Changing a nanobody one residue at a time against a DUF3877 family protein

The target is a DUF3877 family protein from the bacterium Butyricicoccus; the sequence used here may be one domain of it. DUF stands for "domain of unknown function". The binder is a nanobody, a single antibody domain that reaches its target mainly through three loops, CDR1, CDR2 and CDR3. Every structure and every binding effect described here is a computer prediction, and nothing has been measured.

The site on the target combines strands, helices and loops. Its strands offer aromatic and other nonpolar side chains, while charged residues lie among them and around them. A binder therefore meets greasy patches and charged groups close together.

Target sequence: MNYEALTQNLIGMVKESQIKLGYTKTPIHLYFPAQAICHLLDTQASPAQLEQILADFSQSVRDVLGTLTISVKDEMFCITVPEKGVEYVHDNVETSGFLEEFIACMSKPERTIEDITAVFRKYSDQVVVQTPNSNTDEFDYLIYFADGKPDAYRYCIHDEMGQLIYHRFTQKEFETFGF
Starting nanobody sequence: EVQLVESGGGLVQAGDSLRLSCTASGRLSSDRADAWFRQAPGKEREFVSVIFSEYGFTDYADSVRGRFSISADSAKNTVYLQMNSLKPEDTAVYYCAVMNLYGGSFSISHKDDFHWGQGTQVTVSS

Folding the sequences together gives this model.
Amino acid sequence: MNYEALTQNLIGMVKESQIKLGYTKTPIHLYFPAQAICHLLDTQASPAQLEQILADFSQSVRDVLGTLTISVKDEMFCITVPEKGVEYVHDNVETSGFLEEFIACMSKPERTIEDITAVFRKYSDQVVVQTPNSNTDEFDYLIYFADGKPDAYRYCIHDEMGQLIYHRFTQKEFETFGF
Amino acid sequence: EVQLVESGGGLVQAGDSLRLSCTASGRLSSDRADAWFRQAPGKEREFVSVIFSEYGFTDYADSVRGRFSISADSAKNTVYLQMNSLKPEDTAVYYCAVMNLYGGSFSISHKDDFHWGQGTQVTVSS
């Protein structure tokens, strides 16, 4: 199973949260639909099977992220990264600066898609910007770095008349969800 | 535009109960997180509770676990926070918040990731 993909996604989500909220030494709760975990691990498993898989995964990352806490109901999982893992990410995970600048841009009032795209283009000449087909009403723009540098996430942006919201997905999550 | 309207706040005594409501309208996915946050004077806005109705999953901050209960009525696009055994330290403005999930994984944040309501004041006297 692809433990590395799940590990990198957990680290990425913790770093994203630290940039948005500032760093504190408190556990971080990360929420995953069962299907998203399956896609990251490149496996097909029931929620009951995923509980055992995640217990095994937690052991594999214990020295780096600490003891993960797993809770589940039906098809939703909460993975809690403890203080050790939160501190590890803060102290050891470096960024290109792109995510900080992107989040800062997204939080400003009257932000346009052109402003956001300019942030991407500051960090790469390999930027893809797409407006999804009208049949997909889940987001208004898709932006990503074609070569995965400085990151490999797919950024889905929802624009409600000047209020921008984003969700980013790993390439595996995005390709599997049929966007 | 997503619009959120909270109601049900007020002044109560310690040990009392209150039920907050949040009615949502606009461009909402059934696959979403509905949450309550609160902000006491001079403090940061803090997470209280979340419900992922599509999955039947609920979660709570440790300070309210066992006392507060979140629920949803999908037919009315309304989320409730039942607050029992209220304490003076529960005094705050309570905000409802909504984030569309789009089928992916994410962390809950109090920044621009949510659509926010205007808030309703809850005051608990000793």
């Amino acid at each position: 199973m692809n433990y590395e993909a799940l590990t990198q996604n957990l680290i990425g989500m913790v770093k994203e949260s630290q940039i948005k909220l500032g760093y504190t030494k408190t556990p971080i709760h990360l929420y995953f639909p069962a299907q998203a975990i399956c896609h990251l691990l490149d496996t097909q498993a029931s929620p009951a099977q995923l509980e055992q898989i995640l217990a095994d995964f937690s052991q594999s990352v214990r020295d780096v992220l600490g003891t993960l806490t797993i809770s589940v109901k039906d098809e939703m999982f909460c993975i809690t990264v403890p203080e050790k893992g939160v501190e590890y990410v803060h102290d050891n995970v470096e960024t290109s600066g792109f995510l900080e600048e992107f989040i800062a841009c997204m939080s400003k009032p009257e932000r346009t898609i052109e402003d956001i795209t300019a942030v991407f283009r500051k960090y790469s000449d390999q930027v893809v910007v797409q407006t999804p087909n009208s049949n997909t009403d889940e987001f208004d723009y898709l932006i990503y770095f074609a070569d995965g540098k400085p990151d490999a996430y797919r950024y889905c942006i929802h624009d409600e008349m000047g209020q921008l919201i984003y969700h980013r997905f790993t390439q595996k999550e995005f390709e599997t969800f049929g966007f | 535009e997503v619009q959120l309207v909270e109601s049900g706040g007020g002044l109560v005594q310690a040990g009392d109960s209150l039920r907050l409501s949040c009615t949502a309208s606009g461009r909402l996915s059934s696959d979403r997180a509905d949450a309550w946050f609160r902000q006491a004077p001079g403090k940061e806005r803090e997470f209280v509770s979340v419900i992922f109705s599509e999955y039947g999953f609920t979660d709570y901050a440790d300070s309210v676990r066992g006392r507060f209960s979140i629920s949803a009525d999908s037919a009315k696009n309304t989320v409730y926070l039942q607050m029992n055994s209220l304490k003076p330290e529960d005094t705050a403005v309570y905000y409802c918040a909504v984030m569309n999930l789009y089928g992916g994984s994410f962390s809950i944040s109090h920044k621009d990731d949510f659509h926010w309501g205007q808030g309703t004041q809850v005051t608990v006297s000793s």

Residues are numbered sequentially along each chain, so the nanobody numbers do not follow an antibody numbering scheme. In the starting model, CDR2 lies over target Tyr31, Lys73 and Met76, with binder Phe52, Tyr55 and Phe57 supplying aromatic contacts. CDR3 covers more ground: binder Tyr102 lies against target Glu138 and Phe169, binder Phe106 pairs backbone to backbone with target Tyr31, and binder Asp113 forms a salt bridge with target Lys20. Each mutant below is compared with the running best, which at first is the starting design.

Problem: Phe52 sits in CDR2. What happens when its ring is replaced by the larger, two-ringed side chain of tryptophan, Phe52→Trp?

Solution: The Phe52→Trp mutant underperforms the running best in silico, so the starting design stays in place. Phe52 packs against target Tyr31 and Met76. Trp52 keeps Met76 but exchanges Tyr31 for target Pro33, and neighboring Phe57 loses its contact with target Val72. Binder His110 gains contacts with target Met13, which do not make up the difference. The likely reason is that the bulkier ring fits less well beside Tyr31.

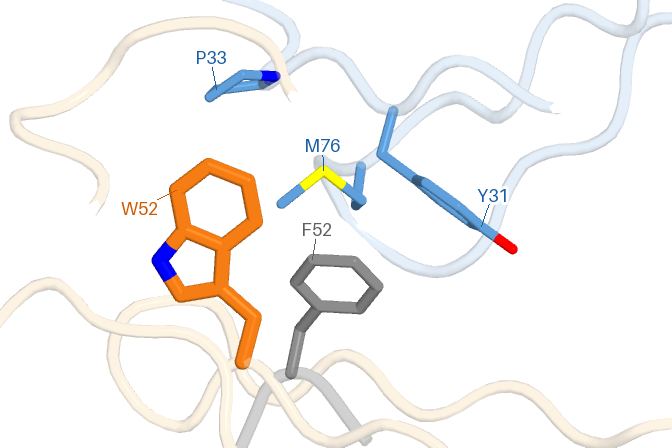
Close-up of Phe52→Trp, with the old side chain in gray, the new one in orange and target residues Tyr31, Pro33 and Met76 in blue. Here and below, any dashes link polar atoms that lie close in one sampled model; a bond that most other predictions lack is treated as absent in the text.

Problem: Gly56, also in CDR2, has no side chain. Can this position use a large aromatic one, Gly56→Tyr?

Solution: Gly56→Tyr is predicted to impair binding, and the substitution is not kept. In the running best, the backbone of Gly56 hydrogen-bonds to target Lys73. In the mutant that bond is gone, and Tyr56 makes only slight contact with target Lys73 and Asp74. The added bulk probably costs a backbone contact without earning a useful side-chain contact in return.

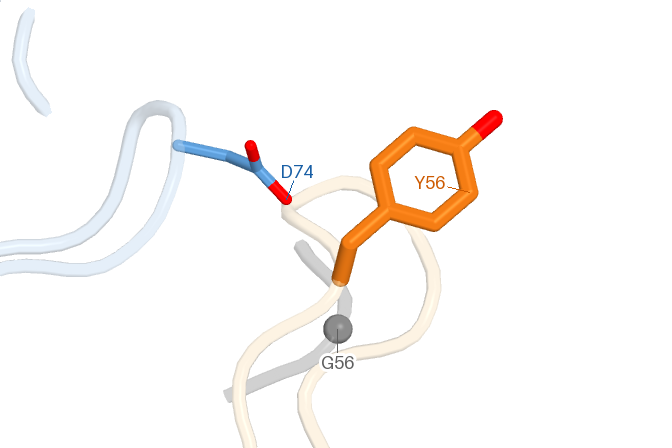
Close-up of Gly56→Tyr, with target residue Asp74 drawn.

Problem: Ser107 lies in the middle of CDR3. Proline is less polar and makes the backbone stiffer. How does Ser107→Pro compare?

Solution: This substitution is predicted to be tolerated, ranking about level with the running best, which stays as it was. Ser107 only grazes target Met13, His29 and Leu30, whereas Pro107 packs against Met13. A nonpolar contact is gained, yet the modelled interaction does not clearly change, so this spot seems to carry little of the predicted binding.

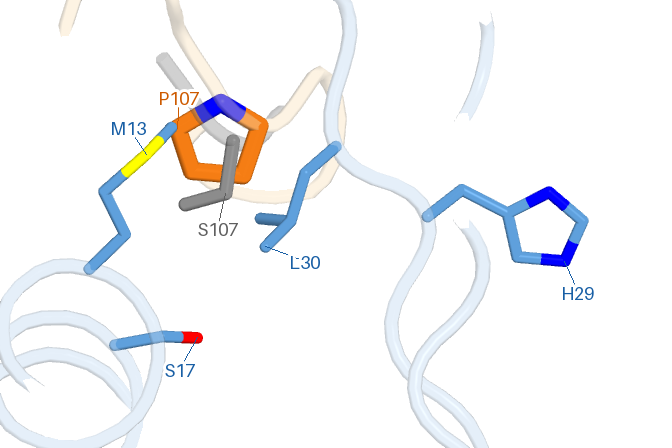
Close-up of Ser107→Pro, with target residues Met13, Ser17, His29 and Leu30 drawn.

Problem: Ser105 is another CDR3 residue, small and polar. What if its side chain is removed altogether, Ser105→Gly?

Solution: The modelled interaction gets stronger, and Ser105→Gly becomes part of the running best. The contacts alone would not suggest this. Ser105 packs against target Phe32 and hydrogen-bonds to target Glu173, while Gly105 has only light contact with Met13, Tyr31, Phe32 and Glu173. Elsewhere, binder Glu1 gains a contact with target Met161, and binder Arg27 loses its salt bridge with target Asp140. One possible reading is that this crowded spot favors a very small residue.

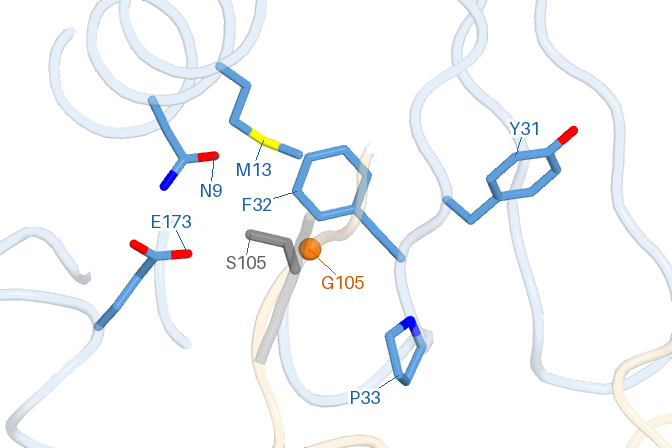
Close-up of Ser105→Gly, with target residues Asn9, Met13, Tyr31, Phe32, Pro33 and Glu173 drawn.

Problem: Phe114 is near the end of CDR3. Tyrosine keeps the ring and adds a hydroxyl group. What does Phe114→Tyr do alongside Gly105?

Solution: Phe114→Tyr outperforms the running best in silico and is carried forward with Gly105. Phe114 has no steady contact with the target. In the mutant, residue 114 forms a hydrogen bond to target Gln163, but through its backbone, so the bond is no evidence that the new hydroxyl is at work. Binder Val2 and Arg27 also regain their polar contacts with target Glu160 and Asp140. The gain may come from this wider resettling rather than from the hydroxyl itself.

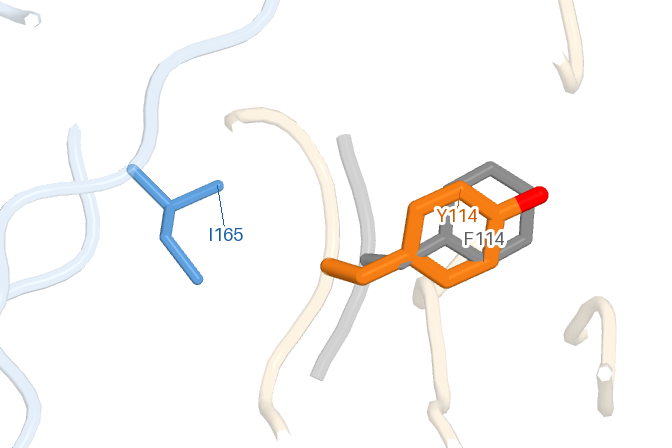
Close-up of Phe114→Tyr, with target residue Ile165 drawn.

Problem: Next door, Asp113 carries a negative charge. What follows from replacing it with a nonpolar aromatic residue, Asp113→Phe?

Solution: Asp113→Phe is predicted to improve binding, and it joins Gly105 and Tyr114 in the running best. The substitution gives up a salt bridge with target Lys20, and Phe113 itself only brushes target Ile165. Other contacts shift in both directions. Binder Asp59 gains a hydrogen bond to target His29, Tyr102 reaches target Phe139 and Tyr114 packs against target His158, while Val2, Arg27 and His110 each lose a contact. A nonpolar ring may simply suit the neighborhood of Ile165 better than a charge does, though the direct contacts are too slight to settle it.

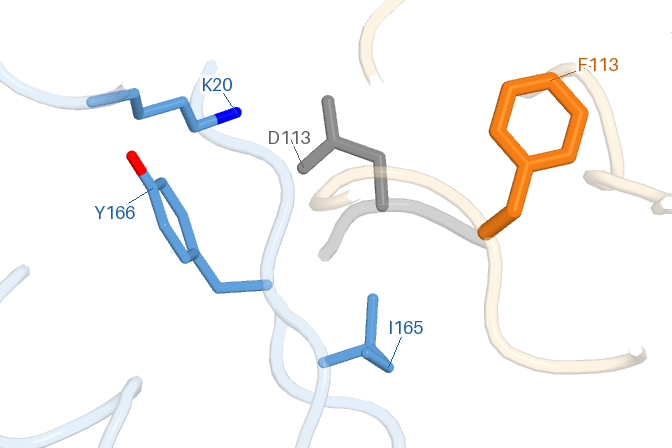
Close-up of Asp113→Phe, with target residues Lys20, Ile165 and Tyr166 drawn.

Problem: Position 105 now holds glycine. Could a large side chain that is able to both pack and hydrogen-bond do more there, Gly105→Tyr?

Solution: The modelled interaction gets weaker, and Gly105 is retained. The backbone of Gly105 hydrogen-bonds to target Glu173. Tyr105 makes many more contacts: hydrogen bonds to target Asn9 and Glu173, and packing against several residues including Met13, Phe32 and Leu40. Meanwhile binder Tyr102 loses target Phe139 and Phe177. More contact does not mean a better prediction here, and the ring's size is the likeliest problem.

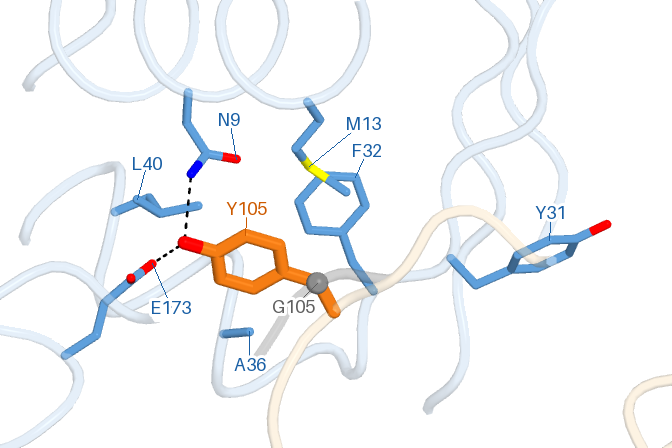
Close-up of Gly105→Tyr, with target residues Asn9, Met13, Tyr31, Phe32, Ala36, Leu40 and Glu173 drawn.

Problem: Ser109 is a small, neutral CDR3 residue. How does a long, positively charged side chain fare in its place, Ser109→Arg?

Solution: Ser109→Arg is predicted to be strongly damaging, and the running best does not change. Both residues pack against target Leu21, so the loss of that contact cannot be the cause. Binder His115 gains a hydrogen bond to target Glu160, and Asp59 loses its bond to target His29. A plausible reason is charge: target Lys20 is close by and is also positive.

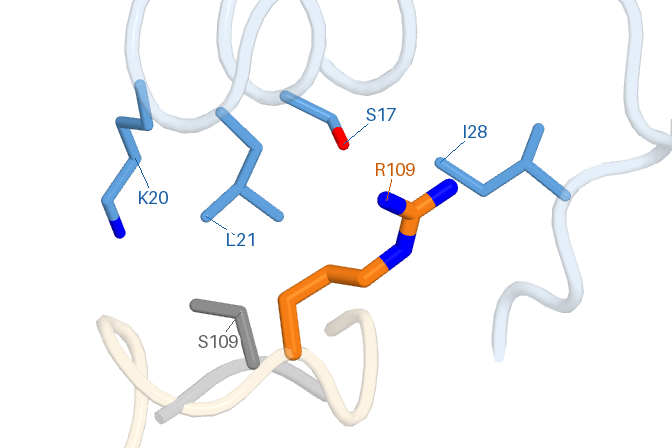
Close-up of Ser109→Arg, with target residues Ser17, Lys20, Leu21 and Ile28 drawn.

Problem: Gly104 gives CDR3 flexibility just before Gly105. Does the stiffer proline change the outcome, Gly104→Pro?

Solution: The Gly104→Pro mutant is about equal to the running best, so it is predicted to be tolerated but is not adopted. Gly104 touches several target residues lightly. Pro104 packs against target Phe169 and Phe177, and binder Tyr55 and Phe106 both gain contact with target Pro33. Against that, Phe57 loses target Cys78, Asp59 loses its bond to His29 and Tyr102 loses Glu138. The gains and losses appear roughly to cancel.

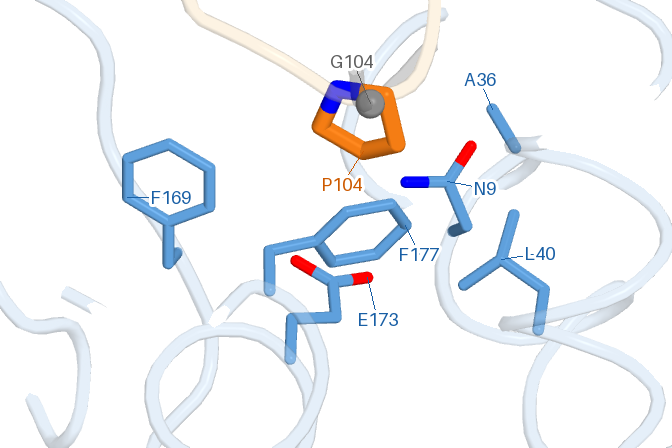
Close-up of Gly104→Pro, with target residues Asn9, Ala36, Leu40, Phe169, Glu173 and Phe177 drawn.

Problem: Back in CDR2, Phe52 can also be changed with almost no change in size. What does adding a single hydroxyl do, Phe52→Tyr?

Solution: This mutant falls far below the running best in silico, and Phe52 stays. Phe52 packs against target Tyr31 and Met76, but Tyr52 keeps only Met76. Nearby, Phe57 loses target Val72 and Cys78, and Asp59 loses its hydrogen bond to His29. The tryptophan mutant also loses the Tyr31 contact at this position. The added polar group probably sits poorly in a nonpolar contact.

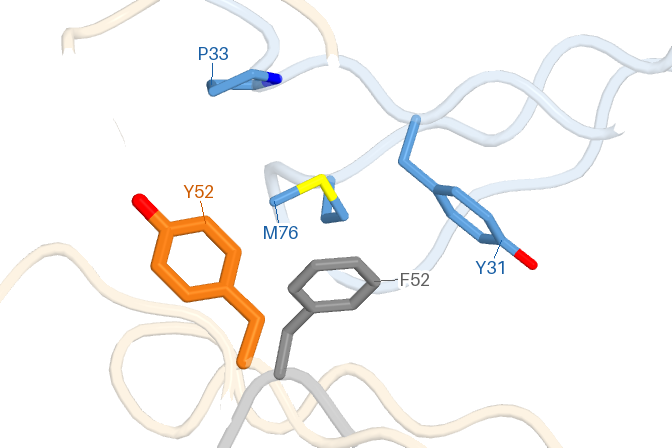
Close-up of Phe52→Tyr, with target residues Tyr31, Pro33 and Met76 drawn.

Problem: Met99 stands at the start of CDR3 with a long, nonpolar side chain. Is that length needed, or will a shorter, more polar residue do, Met99→Thr?

Solution: Met99→Thr makes no clear difference to the modelled interaction, and methionine is kept. Met99 packs against target His167, whereas Thr99 makes only faint contact with Ile165 and His167. Since this loss costs little in the prediction, the methionine contact is probably a minor one.

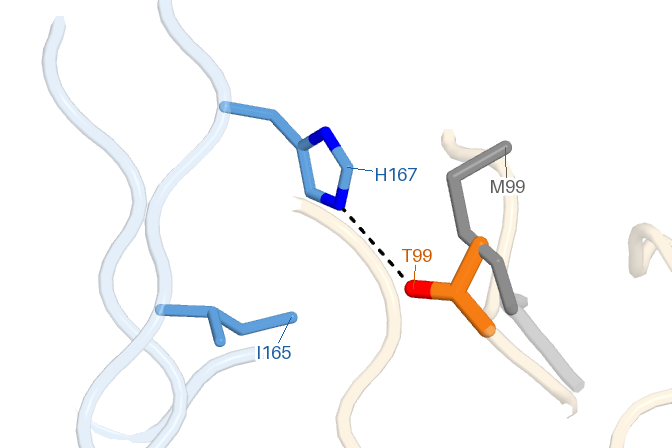
Close-up of Met99→Thr, with target residues Ile165 and His167 drawn.

Problem: Ser53 is in CDR2, beside Phe52. Threonine keeps the hydroxyl and adds a methyl group. Does Ser53→Thr matter?

Solution: It is predicted to be neutral, and the running best carries on unaltered. Neither Ser53 nor Thr53 has a steady contact with the target. The one recorded change is elsewhere, where binder Phe106 packs against target His167. With no direct contact to alter, a small effect is unsurprising.

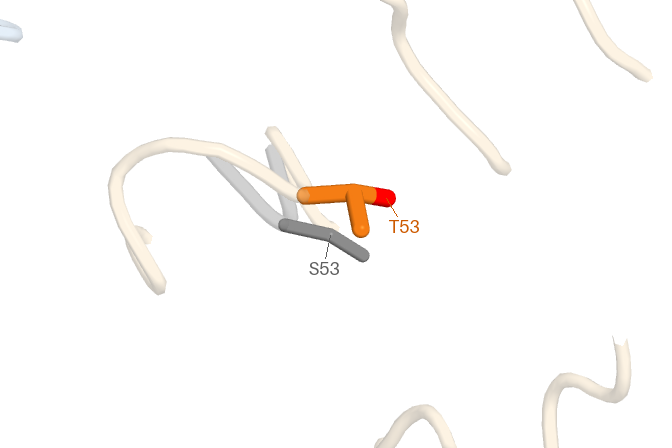
Close-up of Ser53→Thr, where no target residue is close enough to be drawn.

Problem: Tyr114 entered the running best before Phe113 did. With Phe113 now beside it, is the hydroxyl still useful, or does Tyr114→Phe do as well?

Solution: Tyr114→Phe performs about as well as the running best, which keeps its tyrosine. Tyr114 packs against target His158, Glu160 and Ile165. Phe114 holds His158 and Ile165, exchanges Glu160 for Glu138 and adds His167, while binder Tyr102 loses Phe177. The hydroxyl seems to matter little in this setting, so the earlier benefit of tyrosine may depend on what surrounds it.

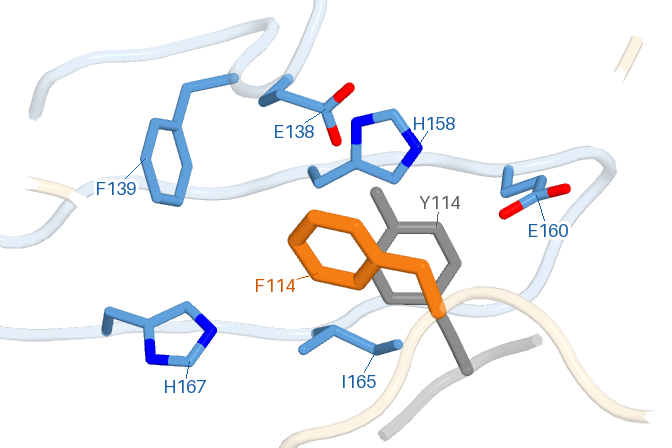
Close-up of Tyr114→Phe, with target residues Glu138, Phe139, His158, Glu160, Ile165 and His167 drawn.

Problem: Tyr102 is a CDR3 aromatic residue. Does it need its hydroxyl, or is the ring enough, Tyr102→Phe?

Solution: Tyr102→Phe is predicted to be tolerated, with no clear gain, and tyrosine remains. Both side chains pack against target Glu138, Phe139, Phe169 and Phe177, and Phe102 also reaches Phe179. The shared contacts suggest that the ring does most of the work.

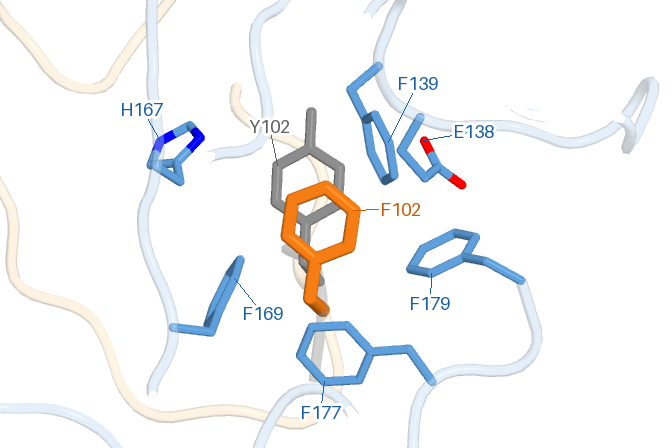
Close-up of Tyr102→Phe, with target residues Glu138, Phe139, His167, Phe169, Phe177 and Phe179 drawn.

Problem: Tyr55 is an aromatic residue in CDR2. Can it be enlarged, Tyr55→Trp?

Solution: The prediction barely moves, and Tyr55 is kept. Tyrosine and tryptophan pack against the same target residues, Asp74, Glu75 and Met76. The unchanged contacts agree with the unchanged outcome, and the larger ring seems to find nothing extra to hold.

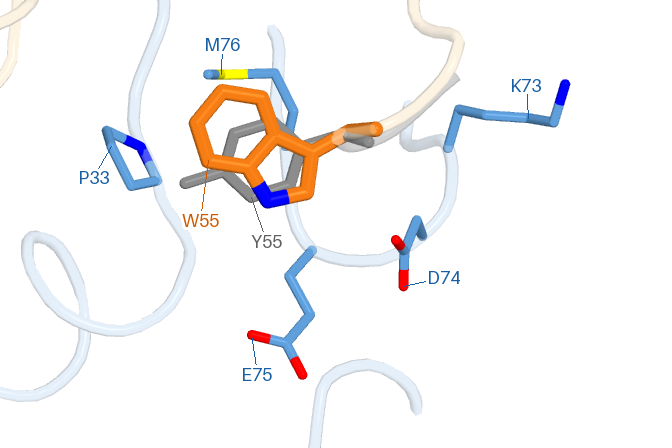
Close-up of Tyr55→Trp, with target residues Pro33, Lys73, Asp74, Glu75 and Met76 drawn.

The overall best is therefore the mutant carrying Ser105→Gly + Asp113→Phe + Phe114→Tyr. It is predicted to bind far better than the starting design, and its modelled interface is a confident one. Binder Asp112 forms a salt bridge with target Lys20 in this model, so that lysine still has a charged partner although Asp113 is gone.

Final nanobody sequence: EVQLVESGGGLVQAGDSLRLSCTASGRLSSDRADAWFRQAPGKEREFVSVIFSEYGFTDYADSVRGRFSISADSAKNTVYLQMNSLKPEDTAVYYCAVMNLYGGGFSISHKDFYHWGQGTQVTVSS

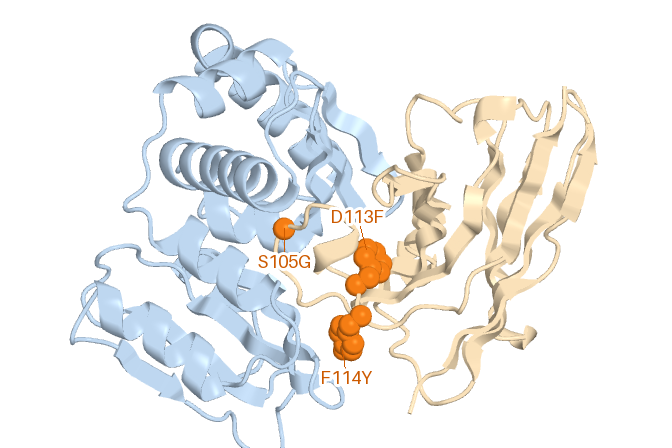
The whole final complex, with the target in pale blue, the binder in pale orange and the side chains that differ from the start shown as orange spheres.

Taken together, the predictions favor a binder that meets the nonpolar strands with well-fitted aromatic rings. Position 52 is the most demanding of these: phenylalanine is preferred, and both tryptophan and tyrosine are predicted to do worse, each losing contact with target Tyr31. Phe57, never varied here, packs beside it on Tyr31, Val72, Lys73, Met76 and Cys78. Positions 55 and 102 want an aromatic ring, but the exact choice looks flexible, since Tyr55→Trp and Tyr102→Phe change little.

Some places want little or no side chain. Glycine is favored at position 105 over both serine and tyrosine, and at position 56 over tyrosine. At the end of CDR3, phenylalanine outperforms aspartate at position 113, while position 114 accepts either tyrosine or phenylalanine once Phe113 is present. Positions 53, 99, 104 and 107 tolerate the single substitutions tried, so they offer room for other changes but little predicted gain so far.

The predictions also advise against an arginine at position 109, near target Lys20, against bulk where glycine sits close to the target, and against judging a mutant by its contacts alone. Gly105 makes far fewer contacts than Tyr105 and still ranks higher. Only experiments can show whether any of these nanobodies binds.